# Reading a nanobody interface with a DUF3024 protein

A phenylalanine, one residue from the end of its chain, offers its aromatic ring to a binding site made of loops, strands and helices. It belongs to our target, a DUF3024 domain-containing protein from Morganellaceae. All structures here, and the effect of every sequence change, are inferred from computer predictions rather than measured.

Target: MMESATIKYLVERYINVWMPSGDARDVFSLTYSIRNKTIIITQSGSCCGDKLSMPIIKIKCDCTESNWQLFWFNVDHWVIYDKTRTYSLEEALTVIDEDDSSYFFG

Starting nanobody: QWQLVESGGGLVQAGGSLRLSCTASGFKGKILAMGWYRQTAGNEREWVAFIYLMGMLIYADSVKGRFTISRDNAKNTVYLQMNSLKPEDTAVYYCAALSRGVKELSWGQGTPVTVSS

Here is the predicted structure of the unmutated complex.
């Protein structure tokens, strides 16, 4: 069983890789939430104190370390990335990082 | 090498309209956000409007209700429709883009807009 602190560490490590630097963070930044082994990553843009946000990635555990499902956000609902497959958490984060189809950041 | 090419600037009377466009090409990653900053002499660039790949829009308060940003995804082009222009809108307008995998904004060369009384 993976502890909450380990989940937090892995998610934060990958988000730091994806996050832009400096002034580009005003245009595009990432935050996350973790609840009941469901991870939601949210993209945000801000201007002059106003912030708008959209969820872009969901990673959901169905009770085992190897049984995480990966979802992308399509306008108003989540779509499973590959319904024939589950992942370890680190594998899911790597798939997101390497995905050329741009489902997850776009 | 990537490019951002702006067009549509010029001279217009107060109360008038202009439409700016910016076309992106040569970016290695997908463009996550595109939009506009503007700069007056002696000041820092200020955010005007941005559109994100999934359609989220953000405007500066000073332009809300007067400016509209839109996008043609097939052409990697964004437009800024500027209505009810005021002399205070006089500036050089810069297209900006953020692509996947790039840490900093990419900038166009700028297109000047002059709004006369």
């Amino acid at each position: 069983m993976m502890e909450s602190a380990t989940i937090k560490y892995l998610v934060e490590r990958y988000i730091n890789v994806w996050m832009p630097s400096g002034d580009a963070r005003d245009v595009f930044s990432l935050t996350y939430s973790i609840r009941n082994k469901t991870i939601i990553i949210t993209q945000s843009g801000s201007c002059c104190g106003d912030k708008l946000s959209m969820p872009i990635i969901k990673i959901k555990c169905d009770c085992t370390e190897s049984n995480w499902q990966l979802f992308w956000f399509n306008v108003d609902h989540w779509v499973i990335y590959d319904k024939t497959r589950t992942y370890s958490l680190e594998e899911a984060l790597t798939v997101i990082d390497e995905d050329d189809s741009s489902y997850f950041f776009g | 090498q990537w490019q951002l090419v702006e067009s549509g600037g010029g001279l217009v009377q107060a109360g008038g309209s202009l439409r700016l466009s910016c076309t992106a090409s040569g970016f290695k990653g997908k463009i996550l956000a595109m939009g506009w900053y503007r700069q007056t002499a002696g000041n820092e660039r200020e955010w005007v409007a941005f559109i994100y790949l999934m359609g989220m829009l953000i405007y500066a308060d000073s332009v809300k209700g007067r400016f509209t940003i839109s996008r043609d995804n097939a052409k990697n082009t964004v437009y800024l429709q500027m209505n009810s222009l005021k002399p205070e809108d006089t500036a050089v307008y810069y297209c900006a883009a953020l692509s996947r995998g790039v840490k900093e904004l990419s900038w166009g060369q700028g297109t000047p807009v002059t709004v006369s009384s």

Numbering runs sequentially along each chain, without an antibody scheme. Changes always refer to the binder, whose recognition loops are CDR1, CDR2 and CDR3. Each mutant is made from the best design so far and compared with it, and only improvements are kept.

## Mutant 1

Q: Do M54L and L105F strengthen predicted binding?

A: No, predicted binding gets weaker. In CDR2, Met54 rests against target Met54 and Gly106, which leucine hardly reaches. In CDR3, the new phenylalanine keeps target Ala24 and Val27 and adds Asp23. The looser CDR2 fit may be responsible, but neither change is tested alone.

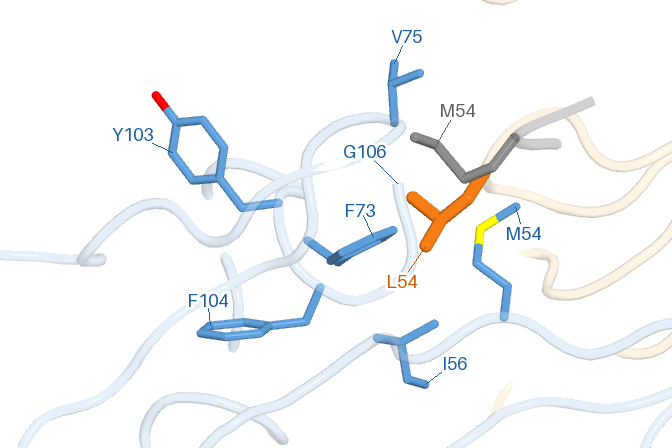
M54L, with the old side chain gray and the new one orange, near target Met54, Phe73 and Gly106 in blue. Each close-up shows one of several predicted models, with close polar atoms joined by dashes; the text goes by what most predictions agree on, which may be fewer bonds.

## Mutant 2

Q: May I ask whether M54K with R100K is good or bad news for modelled binding?

A: It's good news in the model, and both changes are kept. Binder Lys54 adds hydrogen bonds to the backbone of target Phe73 and Tyr103, whose carbonyl oxygens should suit its charged amine. In CDR3, Lys100 gives up arginine's bonds to the backbone of target Ile96 and Asp99 but gains a salt bridge with Asp97.

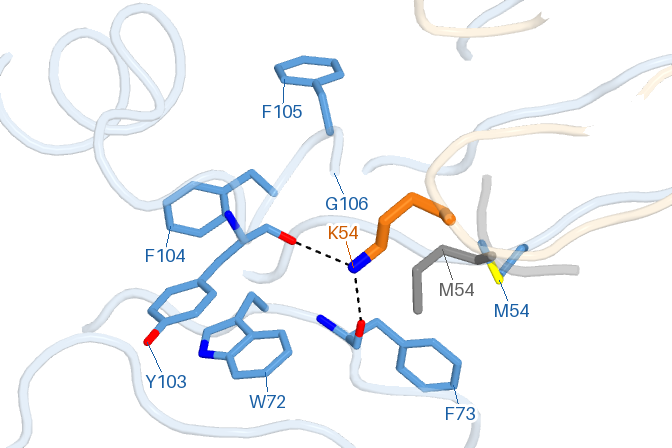
M54K near target Phe73, Tyr103 and Phe105.

## Mutant 3

Q: What is your estimate: do L32N and G101Y strengthen, weaken or preserve binding?

A: They weaken it, by this estimate. In CDR1, Leu32 touches target Phe28 and Phe105, while polar asparagine keeps only Phe28. Tyr101 in CDR3 finds no lasting partner. Lost hydrophobic contact is a plausible cause, though the changes are not separated.

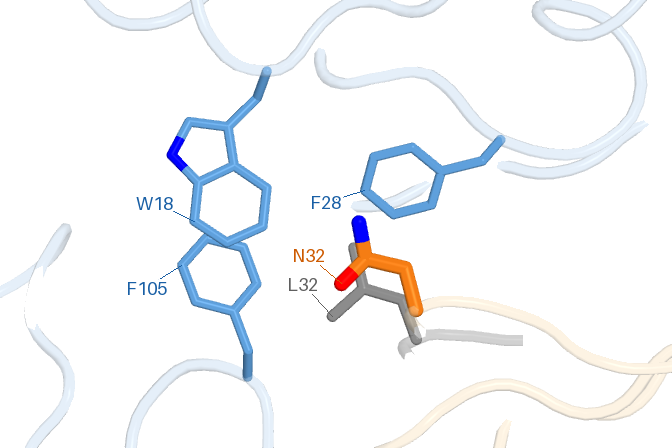
L32N near target Trp18, Phe28 and Phe105.

## Mutant 4

Q: How does K54M compare with the best design so far in predicted affinity?

A: It falls short. Methionine lies against target Met54, Ile56 and Gly106 but cannot donate lysine's hydrogen bonds. Binder Lys100 also loses its salt bridge. This lone reversal shows that Lys54 itself helps, probably through its amine.

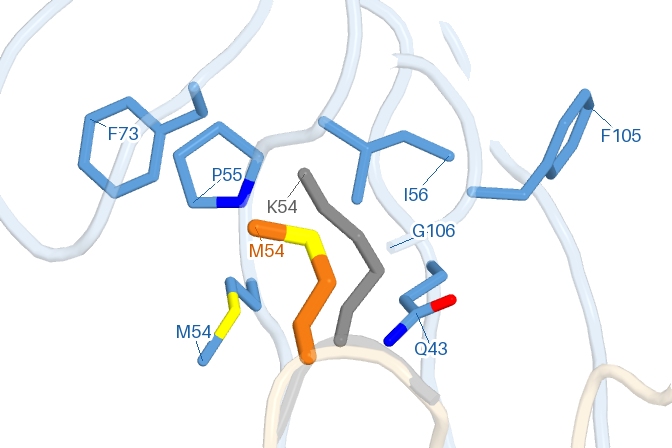
K54M near target Met54, Ile56 and Phe73.

## Mutant 5

Q: Does Y52L strengthen computed binding?

A: Yes, computed binding strengthens, and the change is kept. This CDR2 position trades tyrosine's hydrogen bond to the target's Val27 backbone for contact with Gln43, while still touching Phe28. Neighbouring binder Leu53 gains contact with target Phe28 and a backbone hydrogen bond to Gln43, suggesting that the smaller residue lets the loop settle better.

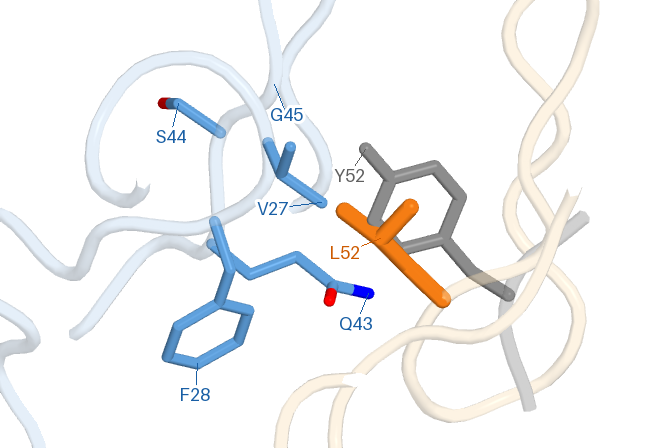
Y52L near target Val27, Phe28 and Gln43.

## Mutant 6

Q: Are A33I, L53I, K54I and K100V good or bad news for predicted binding?

A: They are very bad news. The model cannot place the binder reliably, so no new contacts can be read. Removing the amines that bond to target Phe73, Tyr103 and Asp97 may contribute.

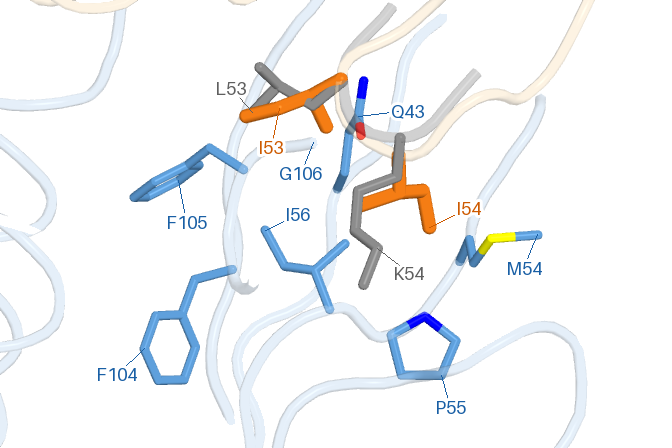
K54I and L53I with target Gln43, Ile56 and Phe105.

## Mutant 7

Q: Would you estimate that L53I strengthens, weakens or preserves binding?

A: It weakens it, by this estimate. Isoleucine keeps leucine's contacts with target Phe28, Gln43 and Phe105 and adds Ile56. However, binder Lys54 loses its backbone bond to target Phe105. Branching close to the main chain may nudge the loop out of line.

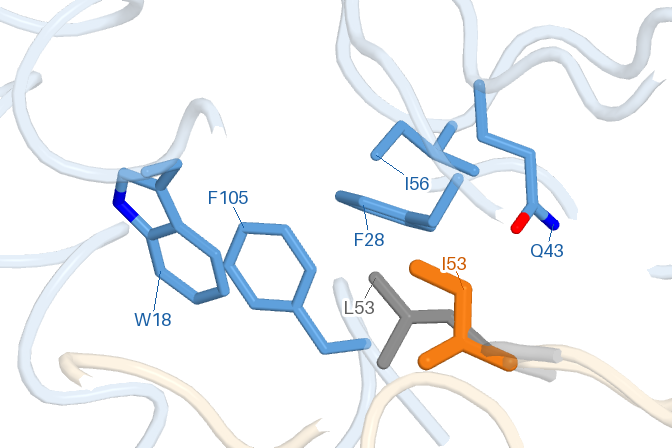
L53I near target Phe28, Gln43 and Phe105.

## Mutant 8

Q: How does the mutant with K54I and K100T compare in expected affinity?

A: It falls far short. Binder Ile54 touches target Met54, Ile56 and Phe73 without lysine's hydrogen bonds, and binder Thr100 loses both target Trp18 and the Asp97 salt bridge. Giving up polar anchors in both loops probably explains the size of the drop.

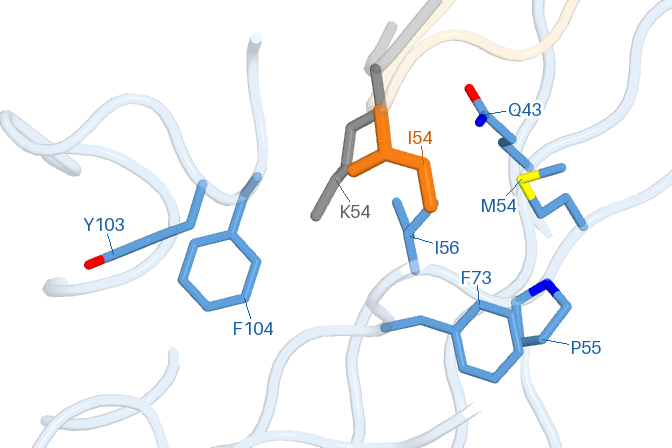
K54I near target Met54, Ile56 and Phe73.

## Mutant 9

Q: Do K54Y and M56T strengthen predicted binding?

A: No, predicted binding gets much weaker. Tyrosine leans on target Met54, Ile56 and Gly106 but replaces none of lysine's hydrogen bonds. Binder Met56 spans target strand residues Gln43, Ser44, Leu52, Ser53 and Met54, whereas the shorter threonine reaches only Leu52. Both losses may count.

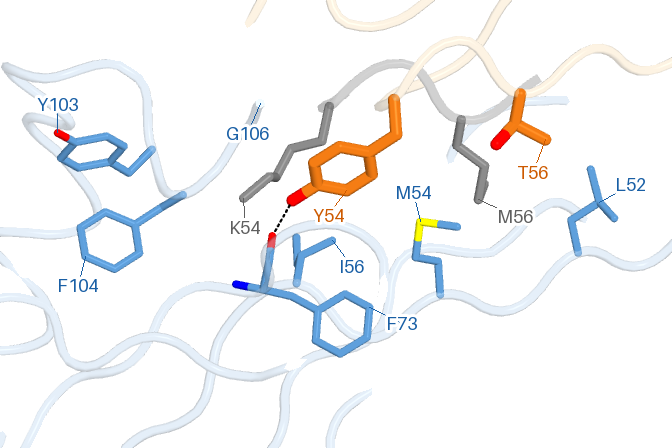
K54Y and M56T near target Leu52, Met54 and Ile56.

## Mutant 10

Q: May I ask whether F50M, L53S, K54F and M56Y are good or bad news for modelled binding?

A: They are very bad news in the model. Binder Met50 still meets target Val27, but serine swaps leucine's contacts for a hydrogen bond to the target's Phe105 backbone. Binder Phe54 lacks lysine's bonds, and Tyr56 retains only target Leu52. The damage may be spread across CDR2.

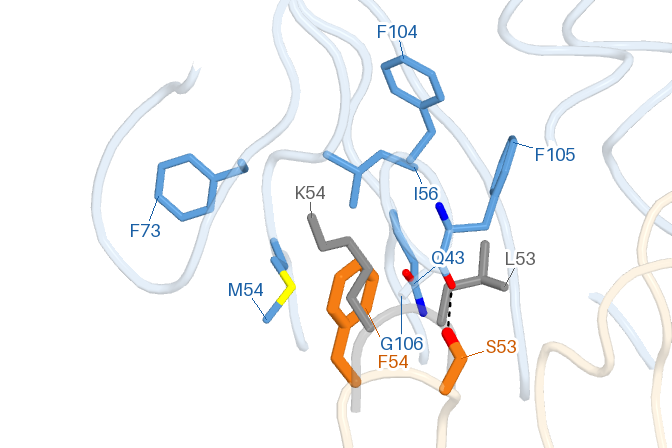
K54F and L53S near target Gln43, Met54 and Phe105.

## Mutant 11

Q: By your estimate, do L53W and K54W strengthen, weaken or preserve binding?

A: They weaken it greatly, by this estimate. The binder shifts, and these positions lose their hydrogen bonds. Binder Trp53 lies against target Phe105 and Gly106, and Trp54 against target Met54 alone. Adjacent indole rings seem too bulky for the original fit.

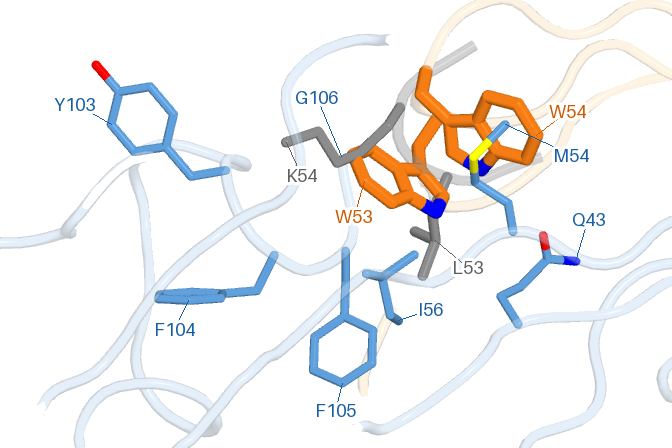
K54W and L53W near target Met54, Phe105 and Gly106.

## Mutant 12

Q: How does I58V compare with the best design so far in predicted affinity?

A: It matches closely, so Ile58 stays. Both side chains touch target Gly45 and Leu52, suggesting that this CDR2 position can spare a carbon while still covering the strands.

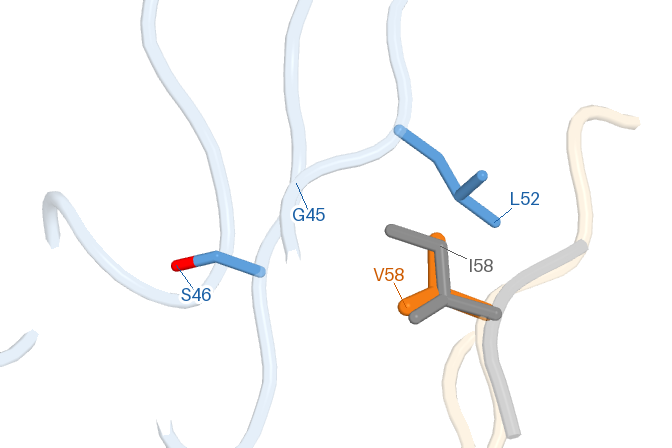
I58V near target Gly45, Ser46 and Leu52.

## Mutant 13

Q: Does K100P strengthen computed binding?

A: No, computed binding gets weaker. Proline keeps contact with target Trp18 but has no charge to pair with Asp97. Binder Lys54 also loses its backbone bond to target Phe105. The missing salt bridge is a likely cause, though proline's rigidity may matter too.

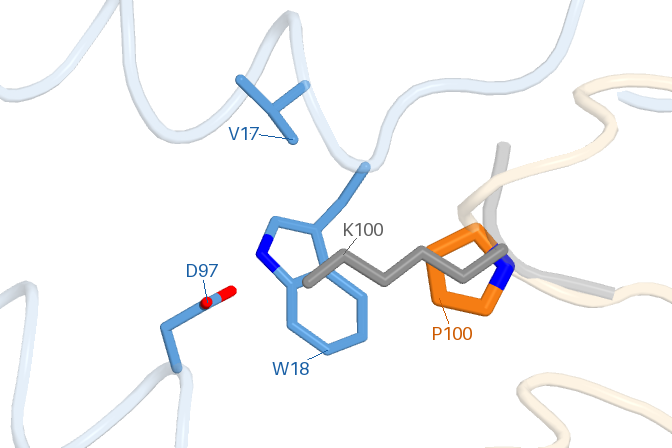
K100P near target Val17, Trp18 and Asp97.

## Mutant 14

Q: Are A33Y, F50R, L52G and K103V good or bad news for predicted binding?

A: They are very bad news. No trustworthy arrangement of the complex emerges, so contacts cannot identify the cause. Beforehand, binder Phe50 and Leu52 cover target Val27 and Phe28, and binder Lys103 pairs backbones with target Ser21. A charged arginine and a glycine would plausibly suit that oily patch poorly.

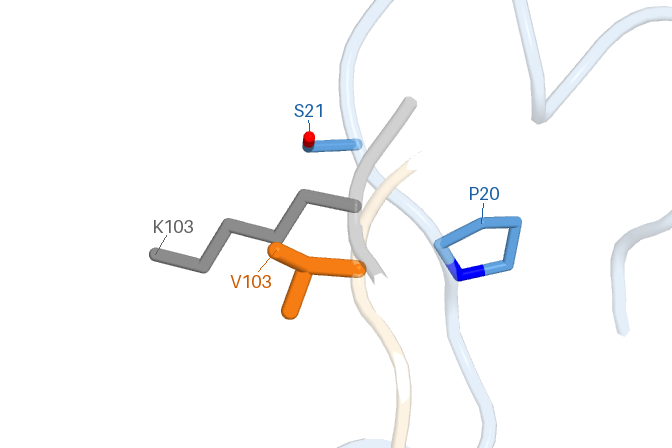
K103V with target Pro20 and Ser21.

## Mutant 15

Q: Could you estimate whether I58S strengthens, weakens or preserves binding?

A: It weakens it, by this estimate. Serine only grazes target Gly45 and Leu52, where isoleucine sits snugly. Since valine is tolerated, the position appears to need some nonpolar bulk.

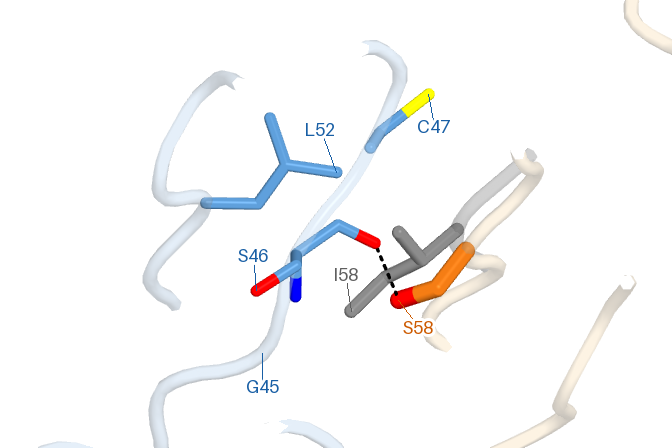
I58S near target Gly45, Cys47 and Leu52.

## Mutant 16

Q: How does the mutant with L32I, F50M, K54F and L105F compare in expected affinity?

A: It falls far short. Binder Ile32 and Met50 keep their predecessors' partners, and binder Phe105 adds target Ala24. Binder Phe54 touches target Met54, Ile56 and the chain's end but loses lysine's hydrogen bonds. That loss is the leading suspect, although it is not isolated here.

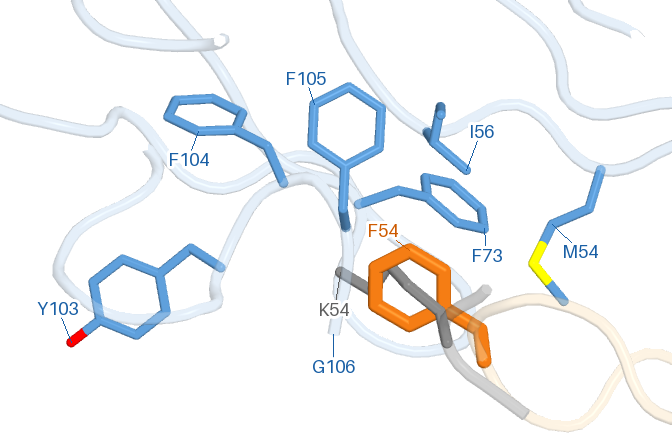
K54F near target Phe73, Tyr103 and Phe104.

## Mutant 17

Q: Does L53K strengthen predicted binding?

A: No, predicted binding gets much weaker. The new lysine abandons target Phe28, Gln43 and Phe105 and bonds to the backbone of Phe73, Tyr103 and Phe104. Binder Lys54 meanwhile loses its bond to target Phe73. The neighbouring lysines seem to compete for one site, leaving leucine's place empty.

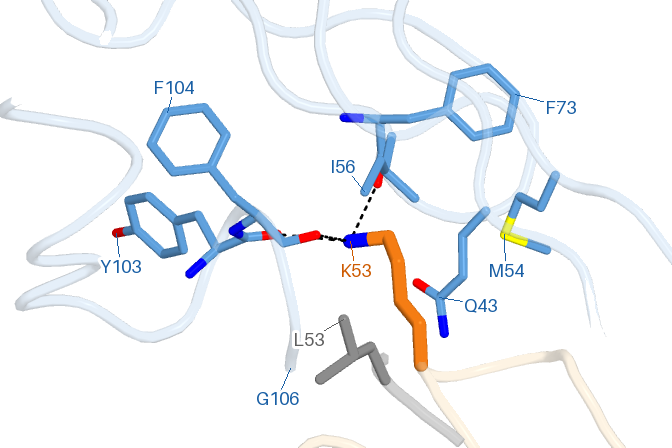
L53K near target Phe73, Tyr103 and Phe104.

## Mutant 18

Q: May I ask whether L53V is good or bad news for modelled binding?

A: It's bad news in the model. Valine keeps the backbone bond to target Gln43 and contact with Phe105 but no longer reaches Phe28. As with isoleucine, binder Lys54 loses its backbone bond to target Phe105, here gaining one to Gly106. Both length and branching appear to matter.

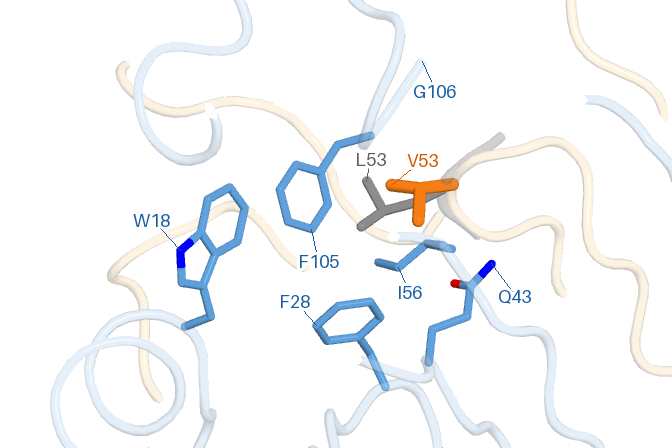
L53V near target Phe28, Gln43 and Phe105.

## Mutant 19

Q: Would you estimate that L32I, L57E, Y59L and V102I strengthen, weaken or preserve binding?

A: They strengthen it, by this estimate, and all are kept. Binder Ile32 meets target Trp18 and Phe28 just as leucine does, while binder Glu57, Leu59 and Ile102 make little or no contact. Binder Lys103 gains a hydrogen bond to the target's Asn16 backbone, but the contacts do not clearly explain the improvement.

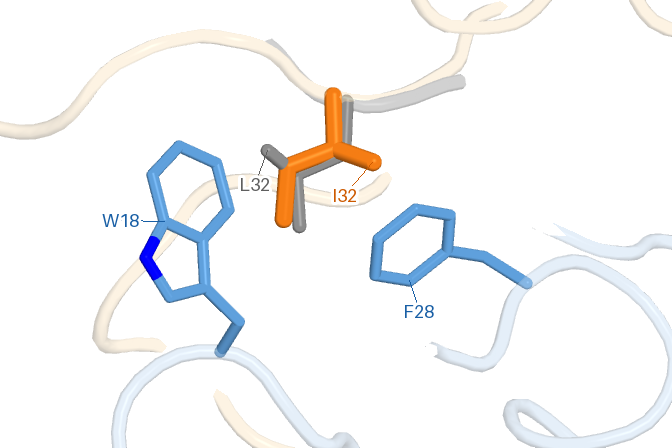
L32I near target Trp18 and Phe28.

## What this target wants

Mutant 19 is the best overall, with predicted binding far better than the start. It carries L32I, Y52L, M54K, L57E, Y59L, R100K and V102I.

Final nanobody: QWQLVESGGGLVQAGGSLRLSCTASGFKGKIIAMGWYRQTAGNEREWVAFILLKGMEILADSVKGRFTISRDNAKNTVYLQMNSLKPEDTAVYYCAALSKGIKELSWGQGTPVTVSS

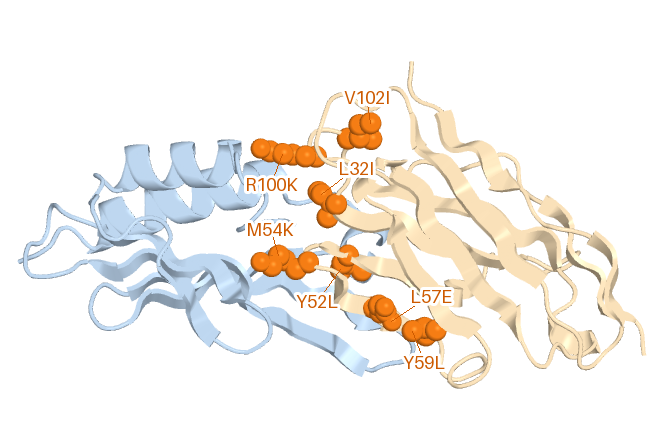
The final complex, with the target pale blue, the binder pale orange and side chains that differ from the start as orange spheres.

The predictions favor an interface centred on CDR2. Binder position 54 wants lysine, whose amine can reach the backbone of target Phe73 and Tyr103. Position 53 wants leucine against target Phe28, Gln43 and Phe105, and position 52 does better with leucine than tyrosine. At position 58, a nonpolar isoleucine or valine covers target Gly45 and Leu52.

Around that core, the favored design pairs binder Lys100 with target Asp97 and sets an aliphatic residue at position 32 against target Trp18 and Phe28. It also retains binder Phe50, Met56 and Lys103, though their individual worth is untested.

The predictions discourage hydrophobic or aromatic replacements for Lys54, lysine or branching near the backbone at position 53, serine at 58 and proline at 100. On this target, extra bulk does not appear to make up for lost hydrogen bonds.